Scientist: What stands out on this target is an arginine on a helix, with an aspartate and a lysine on a helix nearby and a proline-bearing loop beside them. The target is a DinB-like domain-containing protein from Bacteroidota, and the binder is a nanobody. Here are the starting sequences.
Target: MNDVALANQPTKELFIKMVVDAWNASTNQVTKLFDELSDEQIMAEAAPGRNTGIYLLGHLTAVTDRMLPLLGLGERSYAQLDKPFLATPDKSGQEIPSVQELKQYWKEANAKLSAAIATVSPDEWLAKHTSVSAEDFAKEPHRNKLNVLMNRTNHQSTHYGQLIYLKPKN
Starting binder: QVQLVESGGGLVQPGGSLRLSCVASGFTSGEIVMNWFRQAPGKEREFVAGVLTEANLTYYADSVKGRFTVSRDDAKNTVYLQMNSLKPEDTGVYYCKRIYLDGGRSLWGQGTQVTVSS

The predicted pose of the binder on its target:
């Protein structure tokens, strides 16, 4: 048994709660905003020449869906979103789902992720994520599953800040 | 620690071909998206082509479709950009970008110059 196994368990649980709560708060903000926006507003550019709301909705859905295999919690449900929303920029001529379909995918991906992350123990949160090798994790021990959730929270909140400009001040 | 190094640029006549390489060195596992961008002087950096490595899905900007091809050699940690039927508007510094799907920071190479001129 190494010295890491002696870490204070209540402190681990506190930090994990802080990260999970931040993810949930960010997700709730995004969900509320998309529920408030009309389809017309979602189809608009967040600012002139920038991404549309529908691109960002598909993008955040694809990212959320990809966390399941990264966290070792399941398989992709929406891998078809990767080409139009991860691999290609907005307005690249890709076939994309409707706003209504993407809203449904967003809700389902988040429901699946929420249920799955509720089962994760503190020790599993601090284990390496599935796309980093054991050798690299030994050198970079911060690349655990909790770090994935932190990074995705930051990423999602950045896009939330872009999305709020779809809502007119009036 | 982790570095991306582009090579293969140069001066070529219109209609010519070049093959760019992007090699990851000092590497860390977990790469997911490798993109090529280019920048002409005084202009913004623009997307050219890329690959989502997990799905082996390639994609291209409209301006290069049919002329450019992305490929890779995972054993050498290398992504390639084959550029055929080059035009003067393809002139610029070509950068590769590595995006980690664990949400970590992206990495840029230092770039390689491509000049298409008669």
């Amino acid at each position: 048994m190494n010295d890491v196994a002696l870490a204070n368990q209540p402190t681990k649980e506190l930090f994990i709660k802080m990260v999970v709560d931040a993810w949930n708060a960010s997700t709730n903000q995004v969900t509320k905003l998309f529920d408030e926006l009309s389809d017309e507003q979602i189809m608009a550019e967040a600012a002139p020449g920038r991404n549309t709301g529908i691109y960002l909705l598909g993008h955040l859905t694809a990212v959320t869906d990809r966390m399941l295999p990264l966290l070792g919690l399941g398989e992709r449900s929406y891998a078809q979103l990767d080409k139009p929303f991860l691999a290609t920029p907005d307005k690249s001529g890709q076939e994309i789902p409707s706003v209504q379909e993407l809203k449904q995918y967003w809700k389902e991906a988040n429901a699946k992720l929420s249920a799955a992350i509720a089962t994760v123990s503190p020790d599993e949160w601090l284990a390496k994520h599935t796309s980093v090798s054991a050798e690299d994790f030994a050198k970079e021990p911060h690349r655990n599953k909790l770090n994935v959730l932190m990074n995705r929270t930051n990423h999602q909140s950045t896009h939330y800040g872009q999305l709020i400009y779809l809502k007119p001040k009036n | 620690q982790v570095q991306l190094v582009e090579s293969g640029g140069g001066l070529v006549q219109p209609g010519g071909s070049l093959r760019l390489s992007c090699v990851a060195s000092g590497f860390t596992s977990g790469e997911i998206v490798m993109n090529w961008f280019r920048q002409a002087p005084g202009k913004e950096r623009e997307f050219v082509a890329g690959v989502l490595t997990e799905a082996n899905l390639t994609y291209y900007a409209d301006s290069v479709k049919g002329r450019f091809t992305v490929s890779r050699d995972d054993a050498k940690n290398t992504v390639y950009l084959q550029m055929n039927s080059l035009k003067p508007e393809d002139t610029g510094v070509y950068y590769c970008k590595r995006i980690y799907l664990d949400g970590g920071r992206s990495l840029w190479g230092q770039g390689t110059q491509v000049t298409v001129s008669s």
How should I read the effects?

Colleague: As predictions. Each one comes from comparing how a structure prediction model scores the interfaces, so structures and outcomes alike are computed, not measured. Numbering is sequential along each chain. The arginine is the target's R66, and in the starting model the binder's E54, in CDR2, forms a salt bridge with it.

Scientist: The first round makes three edits: G to Q at position 30 in CDR1, and L to W at 57 and Y to L at 59 in CDR2. G30 shares a backbone-to-backbone H-bond with the target's S131, L57 rests on K83, and Y59 covers A87 and T88. If the starting design acquires all three, which direction would binding move?

Colleague: Downward, most likely, and by a lot. The start remains the running best. The model finds no placement it trusts for the variant, so contacts can't explain the drop or divide the blame.

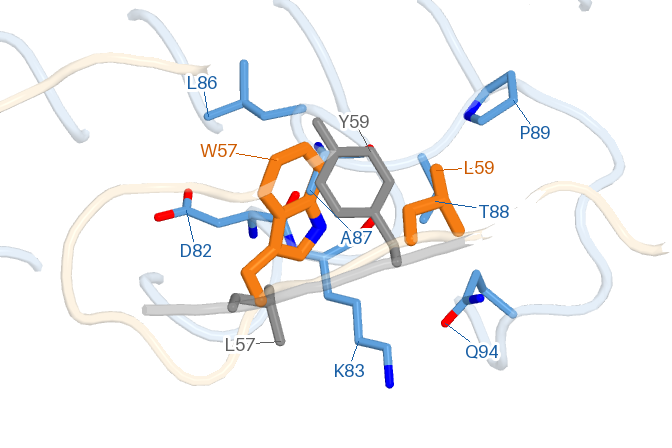
The edits L to W at 57 and Y to L at 59, with the variant laid onto the earlier design's pose; old side chains are gray, new ones orange, and target residues, including K83, A87 and T88, blue. These views use one predicted model apiece and draw its polar contacts as dashes; the discussion ignores those that don't recur across predictions.

Scientist: Next, G to F at both 103 and 104, in CDR3. The glycines only graze the target's N151, with G103 also near R152. Do these edits improve binding to the target?

Colleague: Yes, that is the prediction, and both phenylalanines carry forward. F103 lies against the target's R143, while F104 reaches V63, N151, R152 and H155. The likely reason is size: glycine has no side chain to cover this surface, and phenylalanine has a large one. The pair is untested separately here.

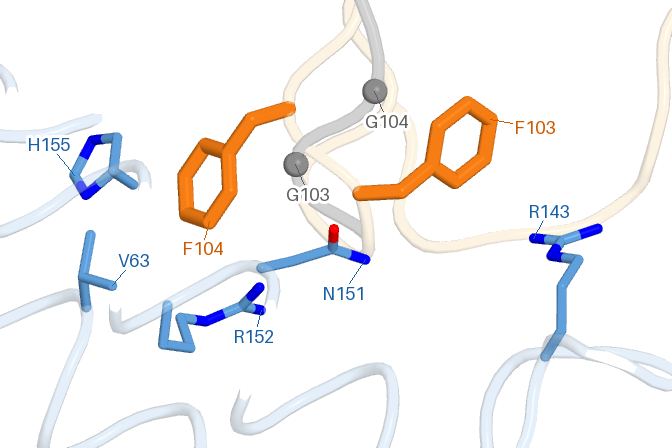
The edits G to F at 103 and 104, with the old binder laid onto the new pose and target residues R143, N151, R152 and H155 among those drawn.

Scientist: The following round stays in CDR3: D to L at 102 and S to E at 106. D102 forms a salt bridge with the target's R143, H-bonds to H129 and touches L70, and its backbone bonds to R152. S106 has no steady contact. Compare this variant with the running best: which is predicted to bind more tightly?

Colleague: Neither; they look equivalent, so the running best stays. L102 keeps the contacts with L70 and H129, adds V148, and retains the backbone bond. Perhaps the added greasy contact offsets the lost charge pairing. E106 still touches nothing steadily.

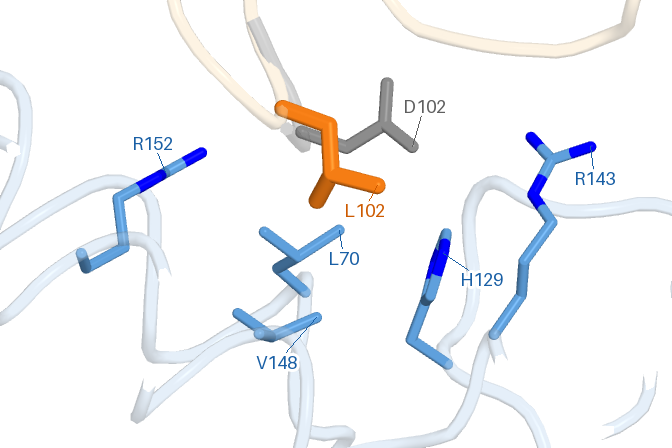
The edit D to L at 102, beside target residues L70, H129, R143, V148 and R152.

Scientist: Now S to N at 29, G to Q at 30 and F to T at 104. S29, in CDR1, H-bonds with the target's S133 and D136, and its backbone bonds to D136 and R143. G30 and F104 have the contacts we've described. Assume all three are introduced. Is binding predicted to drop?

Colleague: Yes, and heavily; none is kept. The pose shifts, N29 and Q30 make only glancing contact, and T104 keeps just H155. Threonine is much smaller than phenylalanine, which may account for part of the loss, but the edits can't be separated.

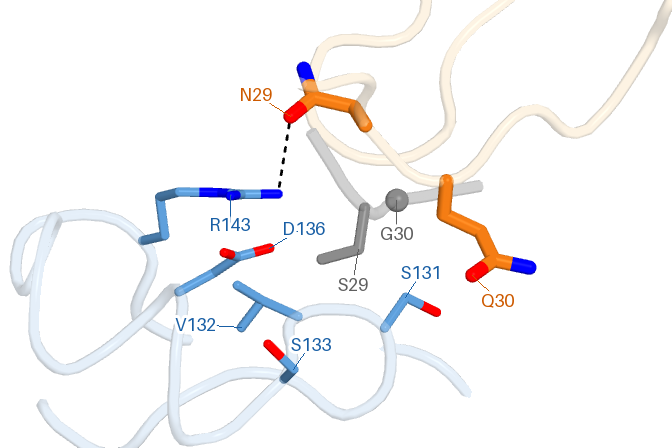
The edits S to N at 29 and G to Q at 30, near target residues S131, S133, D136 and R143.

Scientist: Here is a single edit: E to D at 54, the residue paired with the target's R66. Keep or toss, binding-wise?

Colleague: Keep; binding is predicted to improve, and D54 joins the running best. The salt bridge with R66 survives, and the binder's E31 now also lies against R66. The charge is unchanged and the side chain shorter, but the contacts don't clearly explain the gain.

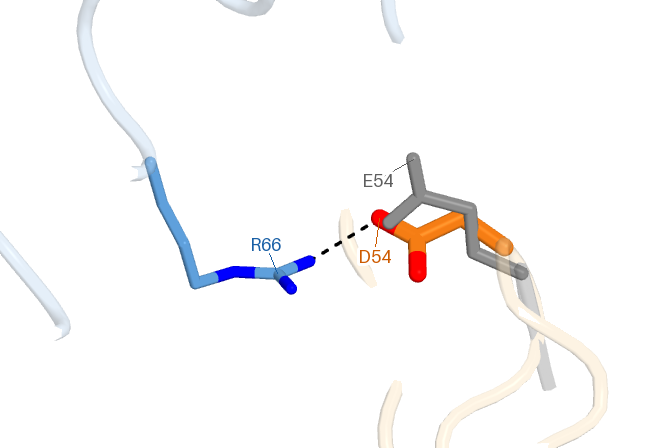
The edit E to D at 54, beside the target's R66.

Scientist: Then G to Y at 30, E to W at 31 and F to R at 104. In the running best, E31 forms salt bridges with the target's R66 and R152, while F104 covers N151, R152 and H155. G30 still has its backbone bond to S131. Which direction would binding move?

Colleague: Downward, most likely, and far. The running best is unchanged. Y30 touches S131, but W31 and R104 find no steady partner and the pose shifts. Tryptophan can't replace glutamate's charge near two arginines, a plausible contributor among three edits.

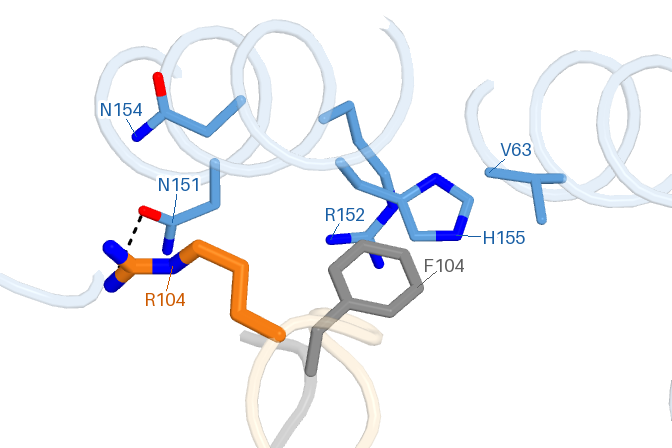
The edit F to R at 104, near target residues V63, N151, R152 and H155.

Scientist: Position 30 again, alone this time: G to N, where the glycine's backbone bonds with the backbone of the target's S131. Does it improve binding?

Colleague: No, it is predicted to make binding worse, so G30 stays. N30 merely grazes T130 and S131, the backbone bond is gone, and the neighboring T28 loses its H-bonds to E140 and R143. Any side chain here may be too bulky for that close backbone approach.

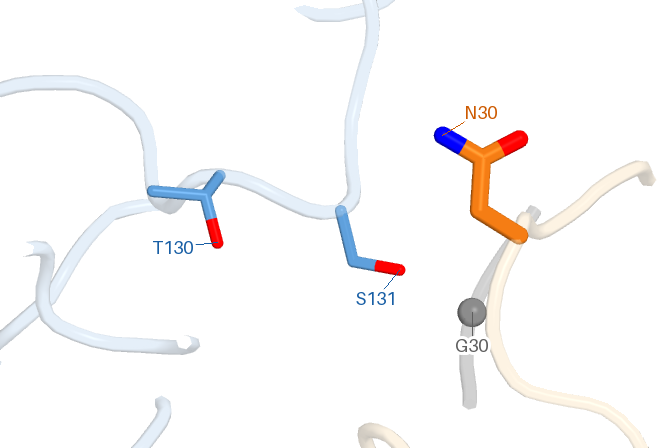
The edit G to N at 30, with the old binder laid onto the new pose and target residues T130 and S131 drawn.

Scientist: Another single edit: F to Y at 104, starting from packing against the target's N151, R152 and H155. Compare the variant with the running best: which binds more tightly?

Colleague: The running best does, by prediction, and it keeps F104. Y104 still touches R152 and H155 but gives up N151. Tyrosine is aromatic too, so its added polar hydroxyl may be what this spot disfavors.

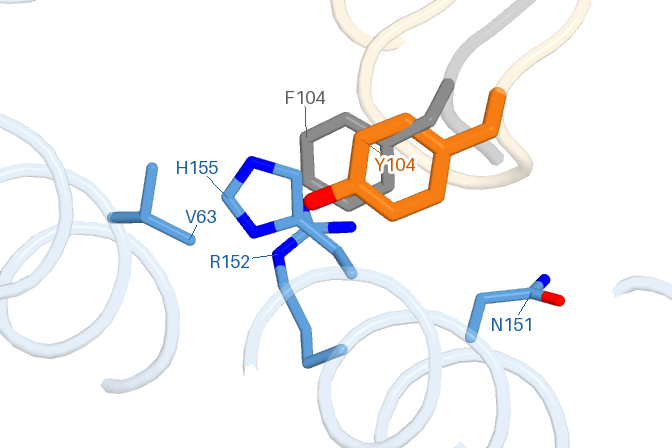
The edit F to Y at 104, beside target residues V63, N151, R152 and H155.

Scientist: Next come S to Y at 29, E to Q at 31 and F to S at 103. S29 holds its H-bonds to the target's S133 and D136, E31 its salt bridges to R66 and R152, and F103 its place on R143. Is binding predicted to drop?

Colleague: Yes, by a large margin, and all three are dropped. Y29 and S103 make only slight contact, and Q31 keeps one H-bond to R66. Glutamine has no charge to pair with the arginines, which probably hurts, though the edits are not isolated.

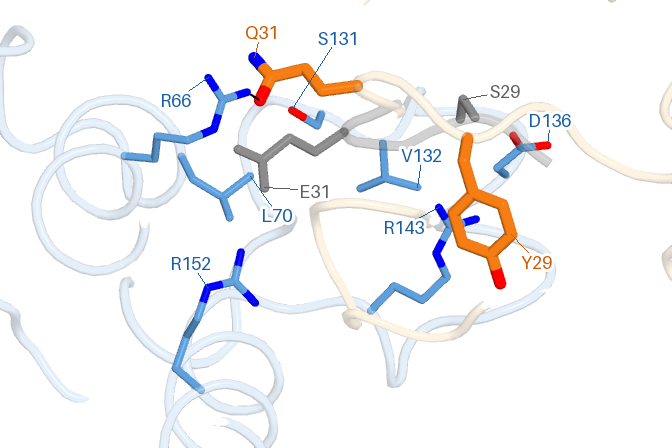
The edits S to Y at 29 and E to Q at 31, with target residues R66, S133, D136 and R152 among those drawn.

Scientist: In CDR2, L to E at 52. The leucine lies against the target's R66 and D82. Keep or toss?

Colleague: Toss; binding is predicted to worsen greatly. E52 does form a salt bridge with R66, but D54 loses its own, and the new negative charge sits close to D82. Repulsion there is a likely cost, so L52 remains.

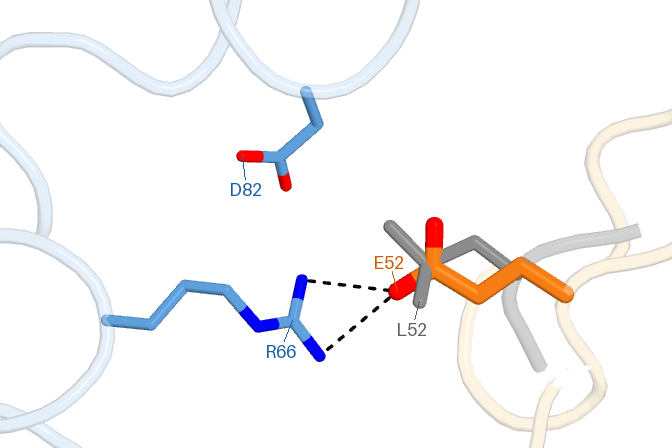
The edit L to E at 52, between target residues R66 and D82.

Scientist: This round has T to S at 28, D to E at 54 and L to F at 101. T28 H-bonds to the target's E140 and R143, D54 pairs with R66, and L101, in CDR3, rests on L86 with a backbone bond to R152. Which direction would binding move?

Colleague: Sharply downward, most likely, so nothing carries forward. S28 keeps only R143, E54 still pairs with R66, and F101 adds contact with R66. Meanwhile, the binder's E31 loses its salt bridge with R152. The bulkier F101 may disturb its surroundings, but the round can't prove it.

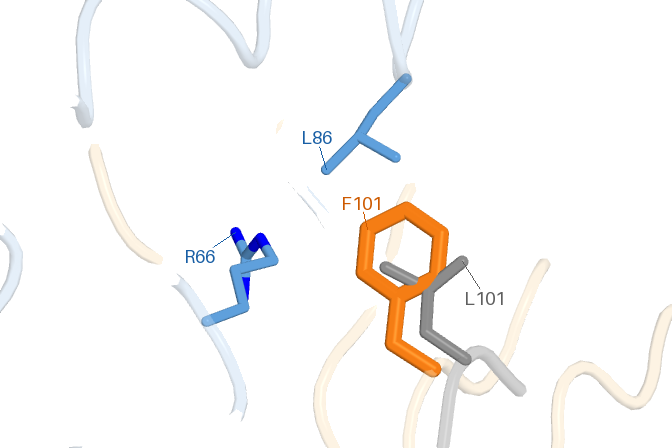
The edit L to F at 101, beside target residues R66 and L86.

Scientist: Two edits in CDR2: L to R at 52 and Y to G at 59. L52 touches the target's R66 and D82, and Y59 covers K83, A87 and T88. Do they improve binding?

Colleague: No, the prediction is worse binding, and the running best holds. R52 brings positive charge close to R66, while G59 barely reaches A87 and T88. Like charges and a missing aromatic ring could both contribute.

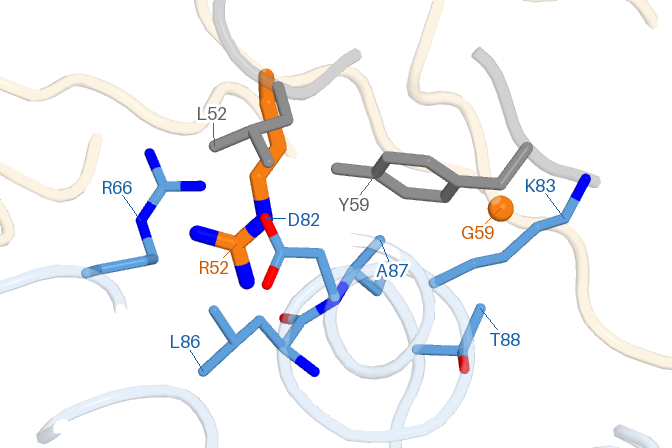
The edits L to R at 52 and Y to G at 59, near target residues R66, D82, K83, A87 and T88.

Scientist: Now S to A at 29 with F to H at 103. S29 bonds with the target's S133 and D136; F103 lies on R143. Which binds more tightly, the variant or the running best?

Colleague: The running best, according to the model, so both edits are left out. A29 has no steady contact, and H103 only skims N151 and R152. Alanine's side chain can't H-bond, a probable part of the loss.

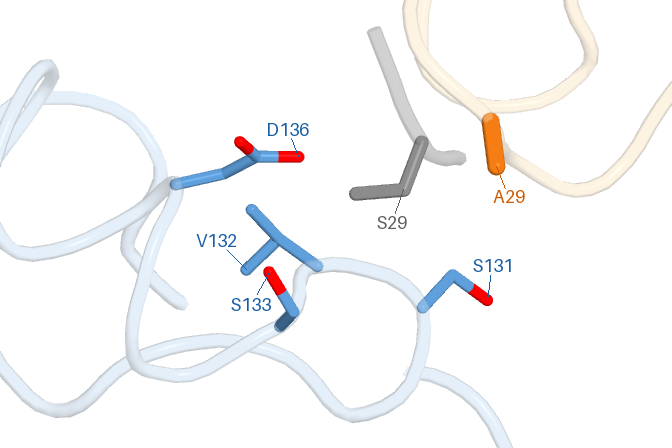
The edit S to A at 29, near target residues S131, V132, S133 and D136.

Scientist: What about F to M at 103 and F to H at 104? The phenylalanines cover the target's R143 and the N151, R152 and H155 patch, respectively. Is binding predicted to drop?

Colleague: No, it is predicted to stay about level, and the phenylalanines remain. M103 still packs against R143, and H104 sits on N154 and H155. Methionine is also large and hydrophobic, and histidine is also aromatic, which may be why the pair is tolerated.

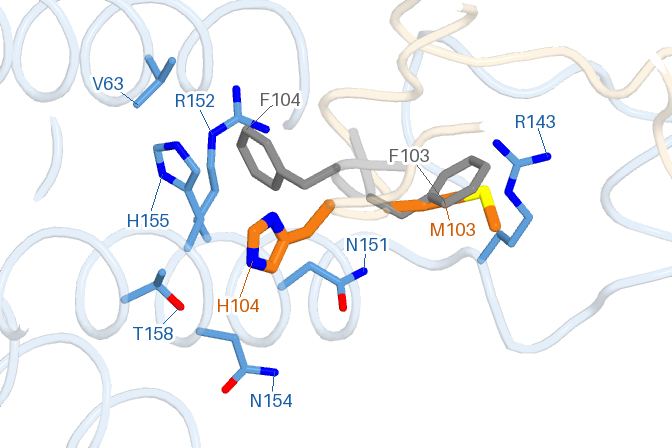
The edits F to M at 103 and F to H at 104, with target residues R143, N151, N154 and H155 among those drawn.

Scientist: Then D to Y at 54 and F to Q at both 103 and 104, replacing the salt bridge to the target's R66 and both phenylalanine contacts. Keep or toss?

Colleague: Toss; binding is predicted to worsen. Y54 lies on R66 and H-bonds to D82, Q103 stays on R143, and Q104 H-bonds to the backbone of N151. Many contacts persist, so the loss may reflect the missing charge at 54 or the more polar pair.

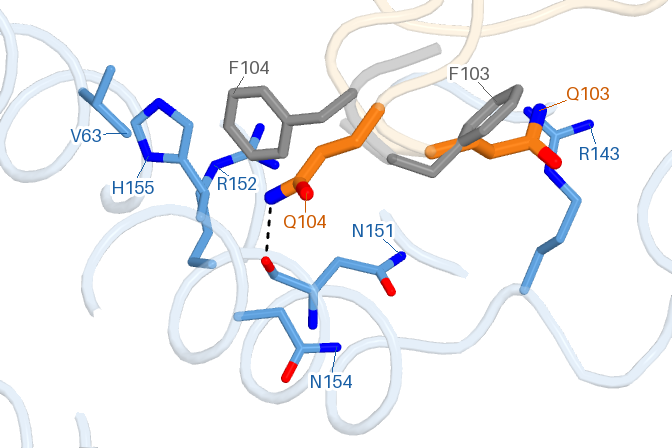
The edits F to Q at 103 and 104, near target residues R143, N151, R152 and H155.

Scientist: A single edit again: F to G at 104, removing the side chain that covers the target's N151, R152 and H155. Which direction would binding move?

Colleague: Downward, most likely, so F104 stays. G104 has no steady contact. With this edit alone, the lost aromatic bulk is the natural explanation.

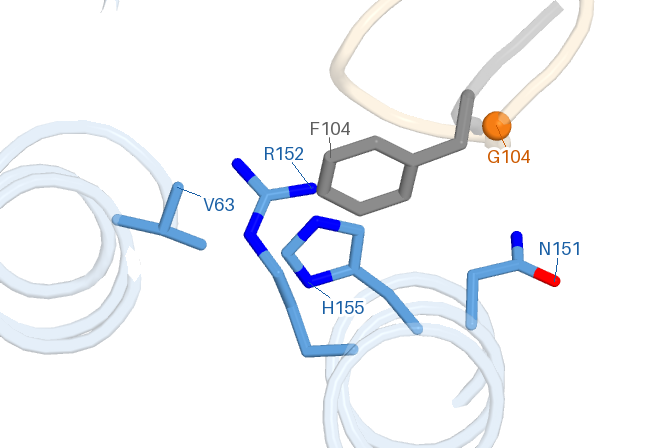
The edit F to G at 104, beside target residues V63, N151, R152 and H155.

Scientist: N to I at 35, in CDR1, joins F to Y at 104. N35 just brushes the target's A87, and F104 has the same contacts as before. Do they improve binding?

Colleague: No, binding is predicted to be far worse, and neither is adopted. I35 has no steady contact and Y104 keeps only H155. Tyrosine alone already costs binding, but less, so isoleucine probably adds harm.

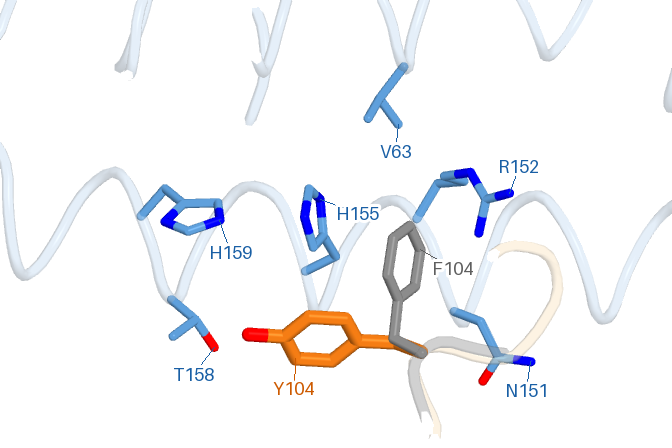
The edit F to Y at 104, with target residues N151, R152 and H155 among those drawn.

Scientist: Next, I to V at 32, T to L at 53 and D to V at 102. I32 and T53 have no steady contact. D102 bonds with the target's H129 and R143, touches L70, and has a backbone bond to N151. Which binds more tightly, the variant or the running best?

Colleague: The variant, by prediction, and all three edits carry forward. V102 keeps L70, and its backbone now bonds to R152. The pose shifts: E31 gains an H-bond to S131, V33 meets A87, and F37 meets P89. These new contacts may outweigh the lost polar ones, but no single edit earns the credit.

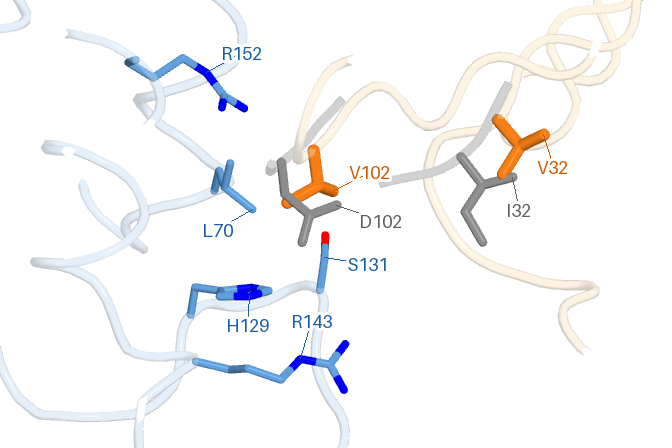
The edits I to V at 32 and D to V at 102, near target residues L70, H129, S131, R143 and R152.

Scientist: So which design ends up on top?

Colleague: This one, with F103, F104, D54, V32, L53 and V102. It is predicted to be far better than the start.
Final binder: QVQLVESGGGLVQPGGSLRLSCVASGFTSGEVVMNWFRQAPGKEREFVAGVLLDANLTYYADSVKGRFTVSRDDAKNTVYLQMNSLKPEDTGVYYCKRIYLVFFRSLWGQGTQVTVSS

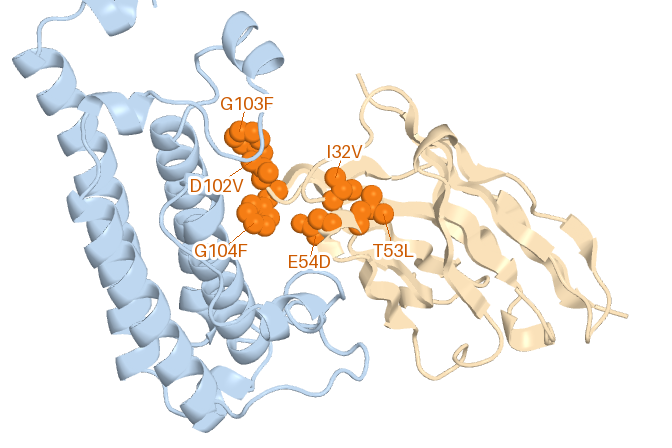
The whole final complex, with the target pale blue, the binder pale orange, and side chains that differ from the start shown as orange spheres.

Scientist: What does this target want from a binder?

Colleague: The predictions favor acids facing R66: aspartate at 54, which beats glutamate when tested alone, and glutamate at 31, whose replacements appear only in losing groups. Between R66 and D82, position 52 favors uncharged leucine; glutamate fails alone, and arginine fails alongside another edit.

At 104, favor phenylalanine over V63, R152 and H155. Glycine and tyrosine are each worse alone, and histidine holds level only with methionine at 103. Position 103 seems to favor a large hydrophobic side chain against R143 or N151; its smaller or polar replacements lose, but always in company.

Keep glycine at 30, where asparagine alone costs binding. Serine at 29, leucine at 57 and 101, and tyrosine at 59 look worth keeping too, on weaker, grouped evidence. At 102, the charge seems dispensable: leucine holds level and valine sits in a winning group. Above all, avoid unpaired charge near R66 and D82, and avoid stripping the bulk from 104.